Target, the small subunit of exodeoxyribonuclease 7 from a Chloroflexota bacterium (possibly one domain of it): MGKSREPGSLDFEASLTELESIVSKLENNQLSLQESLQLYKRGELLSKRCNQLLDEAELQIDEQFSSDE
Starting binder, a nanobody: EVQLVESGGGLVQTGGSLRLSCTASGSDVIFVWMGWYRQVPGTQYELVAGITYRGRTRYEDSVKGRFTISRDNAKNTLYLQMNSLKPEDTGMYYCAGRDLRTLGTSWGQGTQVTVSS

Residues are numbered sequentially along each chain as shown, so the binder's numbers are not those of an antibody scheme. The site on the target is mostly helical. Its nonpolar surface comes from F12, L16, L54, A57, I61 and F65, and acidic residues surround it: D11, E13, D55, E58, D62 and E69. N51, Q60 and Q64 add polar groups.

In the starting binder, CDR1 places I30 on the target's F12, V32 on A57 and I61, and W33 on I61 and F65. In CDR2, Y53 covers F12 and L54, R54 pairs with D55 and E58 and hydrogen-bonds to N51, and R56 pairs with D62. T52 meets E58, and R58 lies on F65, as does the framework residue L47. In CDR3, R98 reaches I61 and Q64, L100 meets F12, and L103 meets Q60. All structures and outcomes here are computer predictions, judged at the binding interface; none has been measured.

The first step combines D28->N in CDR1 with L100->I in CDR3. The model suggests that this pair leaves affinity for the target higher than before. D28 sits at the edge of the site, just touching the target's E13, and N28 makes no lasting contact. I100 keeps L100's place on F12 and adds L54. Removing a negative charge near E13 may help, although the binder's D99 now comes close to that same residue. Both changes are carried forward into the parent sequence.

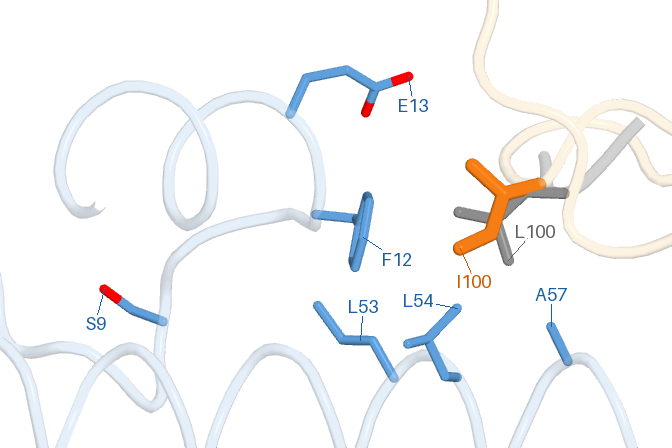
Close-up of L100->I, with the old side chain in gray, the new one in orange and the target's S9, F12, E13, L53, L54 and A57 in blue. Here and below, any dashes link polar atoms that lie close in one sampled model; the discussion ignores those that don't recur across predictions.

The next step makes two changes in CDR2, R54->Y and R56->V. Relative to the parent sequence, the pair seems to disfavor complex formation with the target strongly, and the model finds no placement it trusts. In the parent, R54 pairs with the target's D55 and E58, bonds to N51 and covers L54, while R56 pairs with E58 and D62. Tyrosine and valine carry no positive charge to offer these acids, a likely reason for the loss. The parent stays.

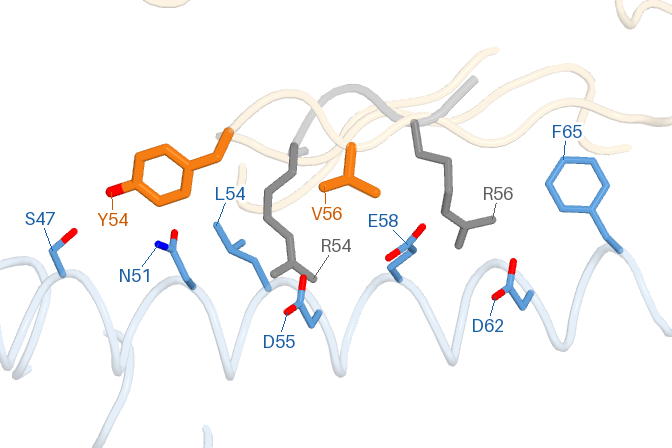
Close-up of R54->Y and R56->V, with the target's S47, N51, L54, D55, E58, D62 and F65.

Y53->N in CDR2 is now paired with R101->Y in CDR3. Seemingly, this variant's affinity for the target, compared with that of the parent sequence, is much lower, with no reliable pose predicted. Y53 had covered the target's F12 and L54, and R101 had lain against E13 and paired with its charge. Asparagine is smaller and more polar than tyrosine, which probably suits that nonpolar patch poorly, but the two changes cannot be separated. Neither is kept.

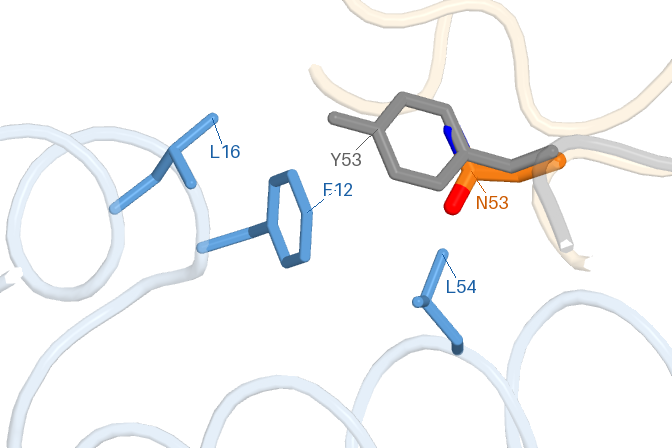
Close-up of Y53->N, laid onto the earlier pose, with the target's F12, L16 and L54.

The following step joins G50->R in CDR2 to R98->Y in CDR3. The variant's affinity for the target is estimated to be far lower than that of the parent sequence, and the binding mode becomes uncertain. G50 only grazes the target's F65, whereas R98 lies on I61 and hydrogen-bonds to Q64. Replacing glycine with a long, charged side chain may crowd the interface, though the loss of R98 could matter as much. The parent is unchanged.

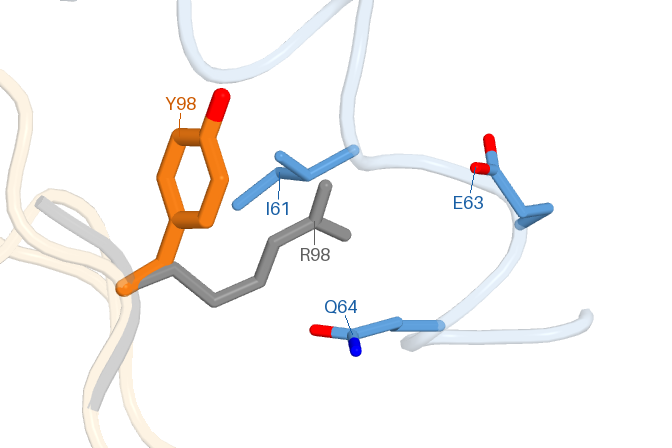
Close-up of R98->Y, laid onto the earlier pose, with the target's I61, E63 and Q64.

W33->L in CDR1 and Y53->R in CDR2 come next. The variant's predicted binding to the target falls far short of the parent sequence's, again without a dependable pose. W33 had spread over the target's I61, Q64 and F65, and Y53 over F12 and L54. The step removes two aromatic rings from a largely nonpolar surface, a plausible cause of the damage. The parent keeps W33 and Y53.

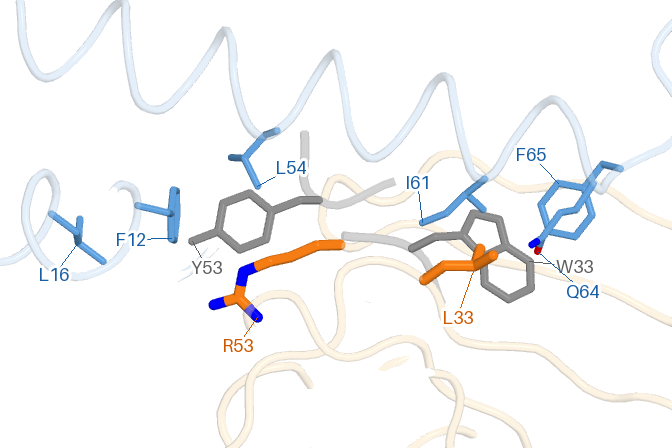
Close-up of W33->L and Y53->R, with the target's F12, L16, L54, I61, Q64 and F65.

Two CDR2 arginines change together in R56->S and R58->L. This variant of the binder is predicted to lose a great deal of affinity, and no pose can be relied on. R56 had paired with the target's E58 and D62, while R58 lay on F65. Serine is short and uncharged, so it probably cannot replace R56's attraction to the acids; the share owed to R58->L remains unknown. Both arginines stay.

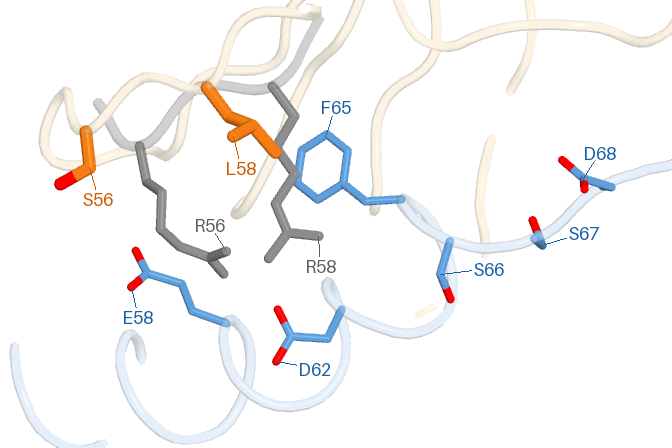
Close-up of R56->S and R58->L, with the target's E58, D62, F65, S66, S67 and D68.

R58->D in CDR2 is then combined with R101->A in CDR3. The model suggests that this pair leaves affinity for the target about where it was. R58's contact with the target's F65 disappears, as does R101's hold on E13, and neither new residue makes a steady contact. The binder's D99 also moves out of its unfavorable closeness to E13, which may offset part of the loss. With no gain predicted, the parent is retained.

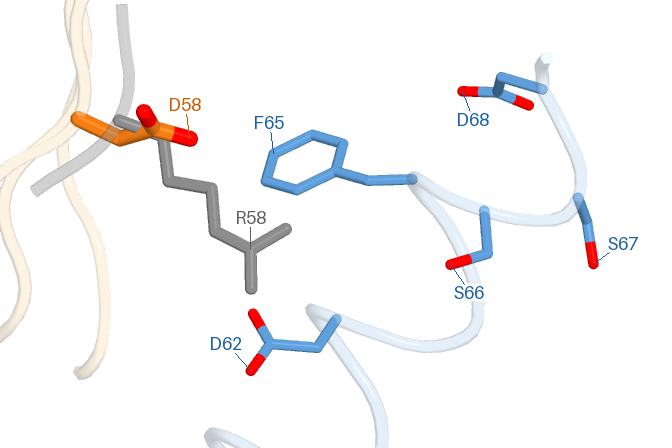
Close-up of R58->D, with the target's D62, F65, S66, S67 and D68.

Another CDR2 pair follows, R54->A and R58->N. Relative to the parent sequence, it seems to disfavor complex formation with the target strongly, leaving no trustworthy pose. R54 had bonded to the target's N51, covered L54 and paired with D55 and E58; R58 had rested on F65. Alanine has neither the charge nor the length to do R54's work, which likely contributes. The parent goes on unaltered.

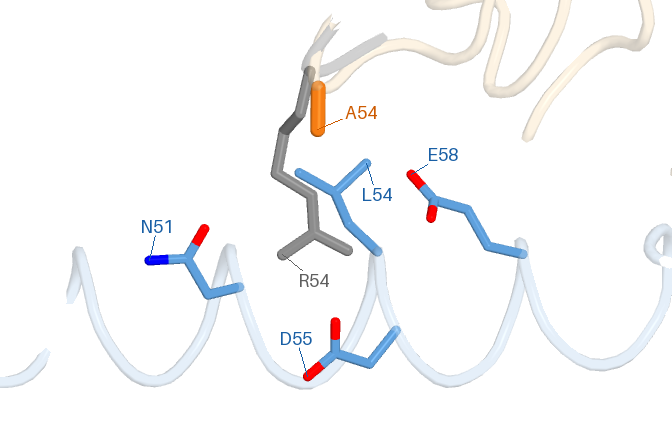
Close-up of R54->A, laid onto the earlier pose, with the target's N51, L54, D55 and E58.

I51->L in CDR2 now accompanies R98->F in CDR3. Seemingly, the variant's affinity for the target, compared with that of the parent sequence, is much lower, and its pose is unclear. I51 has only a marginal contact with the target's F65, and leucine is a close relative. R98 does more, covering I61 and hydrogen-bonding to Q64. Phenylalanine's side chain cannot form such a bond, so R98->F is the likelier culprit, though not a proven one. The parent holds.

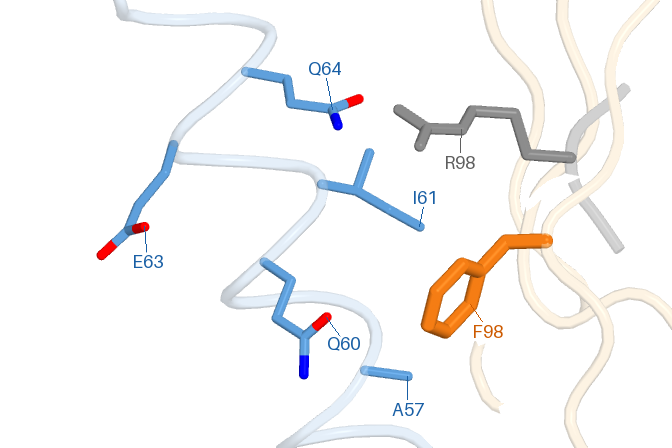
Close-up of R98->F, with the target's A57, Q60, I61, E63 and Q64.

R98->Y returns, this time beside Y53->E in CDR2. The variant's affinity for the target is estimated to be far lower than that of the parent sequence, with no confident placement. Y53 had lain on the target's F12 and L54, and R98 on I61 with its bond to Q64. Glutamate brings a negative charge to a nonpolar patch on an acidic target, which probably counts against it. Y53 and R98 remain.

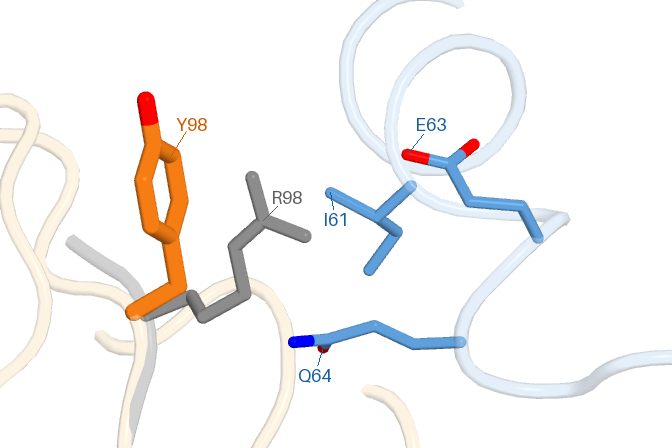
Close-up of R98->Y, laid onto the earlier pose, with the target's I61, E63 and Q64.

T52->V in CDR2 is paired with R101->K in CDR3. The variant's predicted binding to the target outperforms that of the parent sequence. V52 still touches the target's E58 but gives up T52's contact with F65. K101 stays against E13, without the salt bridge R101 had made. Lysine does keep the positive charge in this acidic neighborhood, but the listed contacts alone do not explain the gain. Both changes join the parent.

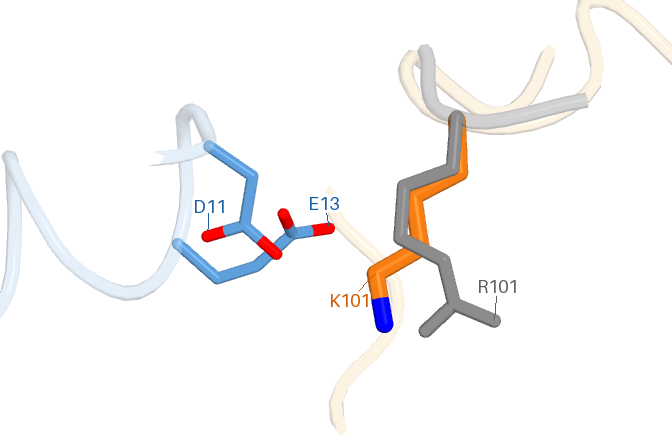
Close-up of R101->K, with the target's D11 and E13.

V52->L and R54->K, both in CDR2, are tried on this new parent. The variant of the binder is predicted to lose much of its affinity. L52 holds the target's E58 and adds F65, but K54 keeps only L54 and D55, giving up N51 and E58. Elsewhere, R56 loses D62 and K101 loses E13. Lysine is charged like arginine but has fewer hydrogen-bonding groups, which may be why it serves less well at 54. The parent keeps V52 and R54.

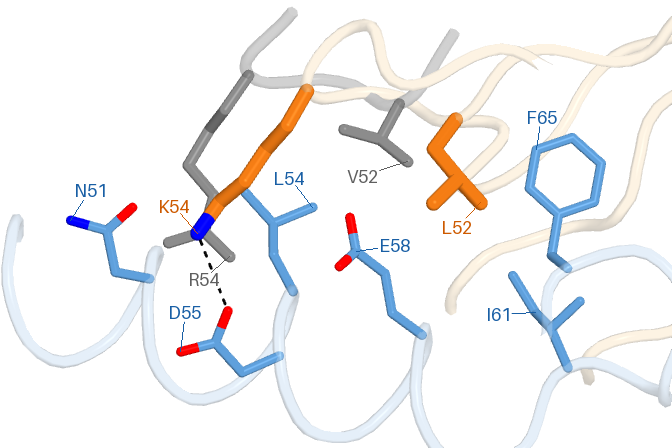
Close-up of V52->L and R54->K, with the target's N51, L54, D55, E58, I61 and F65.

V52->S and R56->S form the next CDR2 pair. The model suggests that they leave affinity for the target lower than before. S52 exchanges V52's contact with the target's E58 for one with F65, and S56 merely grazes F65 where R56 had paired with E58 and D62. R98 also loses its bond to Q64. The missing charge at 56 is a reasonable explanation, though S52 may contribute. Neither serine is adopted.

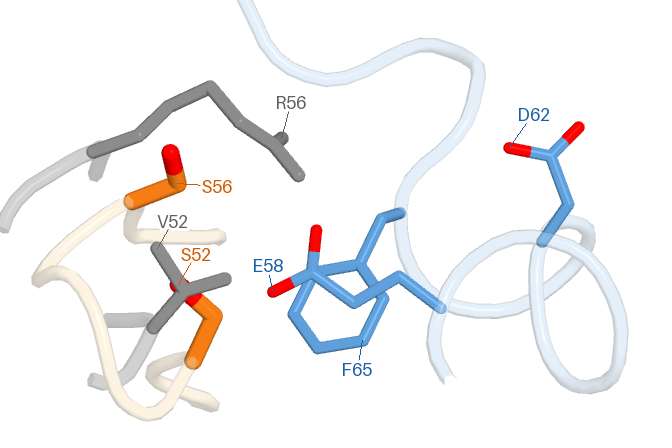
Close-up of V52->S and R56->S, with the target's E58, D62 and F65.

R56->K in CDR2 is joined by L103->E in CDR3. Relative to the parent sequence, the pair seems to disfavor complex formation with the target strongly. K56 and E103 make no steady contacts, whereas R56 had paired with the target's E58 and D62, and L103 had covered A57 and Q60. I30 also leaves E13, and I100 leaves L54. A negative charge at 103 probably fits this acidic surface badly. The parent stands.

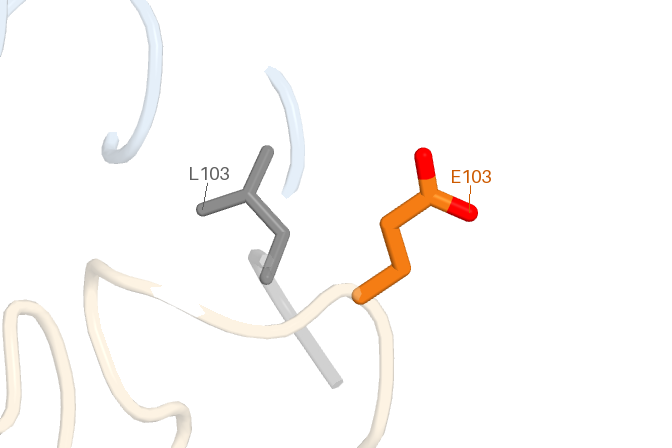
Close-up of L103->E, with the old binder laid onto the new pose and no target residue close enough to be drawn.

R56->G in CDR2 comes with K101->L in CDR3. Seemingly, this variant's affinity for the target, compared with that of the parent sequence, is much lower, and no pose is convincing. R56 had paired with the target's E58 and D62, and K101 had lain against E13. The step removes two positive charges that face acids, which likely weakens the attraction. Both residues are kept.

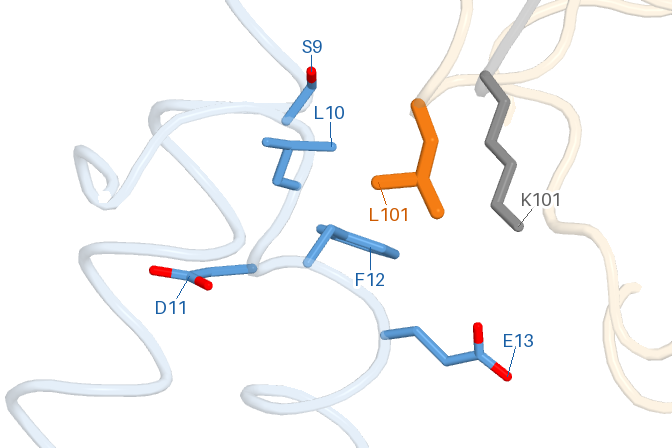
Close-up of K101->L, with the target's S9, L10, D11, F12 and E13.

V32->A in CDR1 and R98->K in CDR3 are made together. The variant's affinity for the target is estimated to be higher than that of the parent sequence. A32 only skims the target's A57 and I61, which V32 had covered, and I100 gives up L54. K98 preserves the hydrogen bond to Q64. That explains how lysine can be tolerated, but the contacts do not show why the pair improves. Both changes enter the parent.

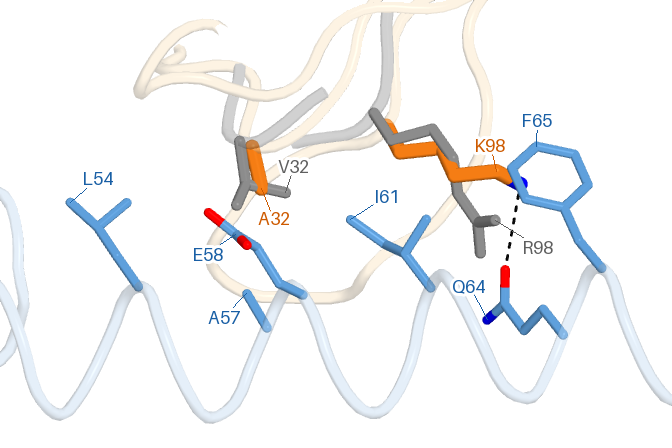
Close-up of V32->A and R98->K, with the target's L54, A57, E58, I61, Q64 and F65.

In CDR3, K98->R is coupled with D99->F. The variant's predicted binding to the target falls well below that of the parent sequence, with no pose to trust. K98 had bonded to the target's Q64, while D99 had no steady contact. Because arginine at 98 made that same bond in earlier parents, the bulky, nonpolar F99 is the more likely problem, though it was not tested alone. K98 and D99 stay.

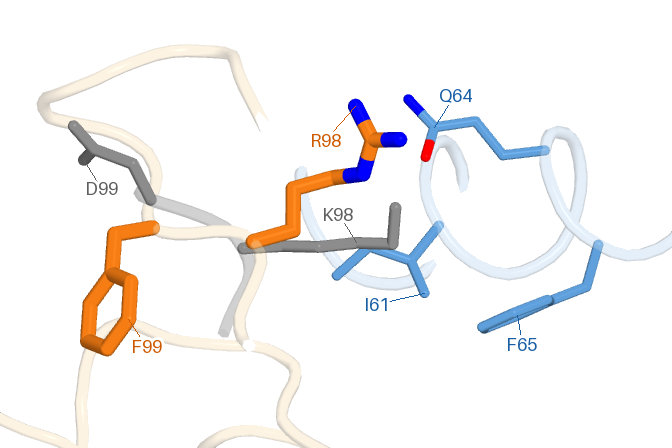
Close-up of K98->R and D99->F, laid onto the earlier pose, with the target's I61, Q64 and F65.

R56->Q and R58->K, both in CDR2, are tested next. This variant of the binder is predicted to lose much of its affinity. Q56 makes no steady contact in place of R56's pairing with the target's E58 and D62. K58 exchanges a salt bridge with E69 for a hydrogen bond to the backbone of F65. K98 also loses Q64, and L103 loses I61. Neutral glutamine cannot supply the charge R56 had, a probable part of the loss. The parent remains as it was.

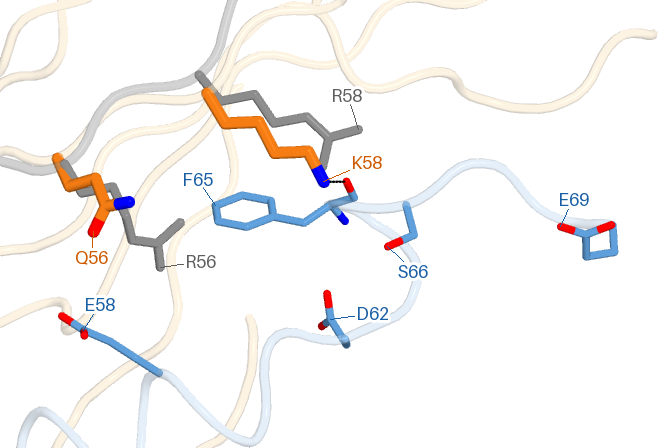
Close-up of R56->Q and R58->K, with the target's E58, D62, F65, S66 and E69.

The best design overall is therefore the parent that carries D28->N, V32->A, T52->V, R98->K, L100->I and R101->K: EVQLVESGGGLVQTGGSLRLSCTASGSNVIFAWMGWYRQVPGTQYELVAGIVYRGRTRYEDSVKGRFTISRDNAKNTLYLQMNSLKPEDTGMYYCAGKDIKTLGTSWGQGTQVTVSS

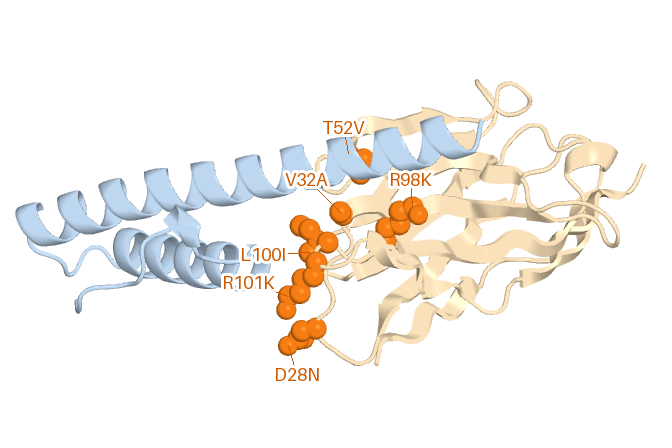
The whole final complex, with the target in pale blue, the binder in pale orange and the side chains that differ from the start as orange spheres.

Its affinity is predicted to be far higher than that of the starting binder, in a pose the model trusts. In that pose K101 pairs with the target's D11, and R58 with E69.

The predictions favor a binder that sets aromatic and nonpolar side chains on the target's hydrophobic surface and positive ones against its acids. W33 belongs over I61 and F65, and Y53 over F12 and L54; every variant that replaced either was predicted to do much worse, though always with a second change. I100 and L103 add nonpolar contact, and a negative charge at 103 is best avoided.

Arginine is the safest choice at 54 and 56. No replacement tried at either position was predicted to help, and even lysine came out worse, again in company with other changes. At 98, a side chain that can reach Q64 seems to matter: arginine and lysine both bond to it, while the aromatic replacements accompanied large losses. Lysine at 101 suits the acids nearby, but its value is less certain, since alanine there, alongside R58->D, cost little. Position 58 is similarly unsettled. At 52, valine was favored over the leucine and serine tried later, both in pairs. The gains themselves came from paired changes, so no single substitution can claim them.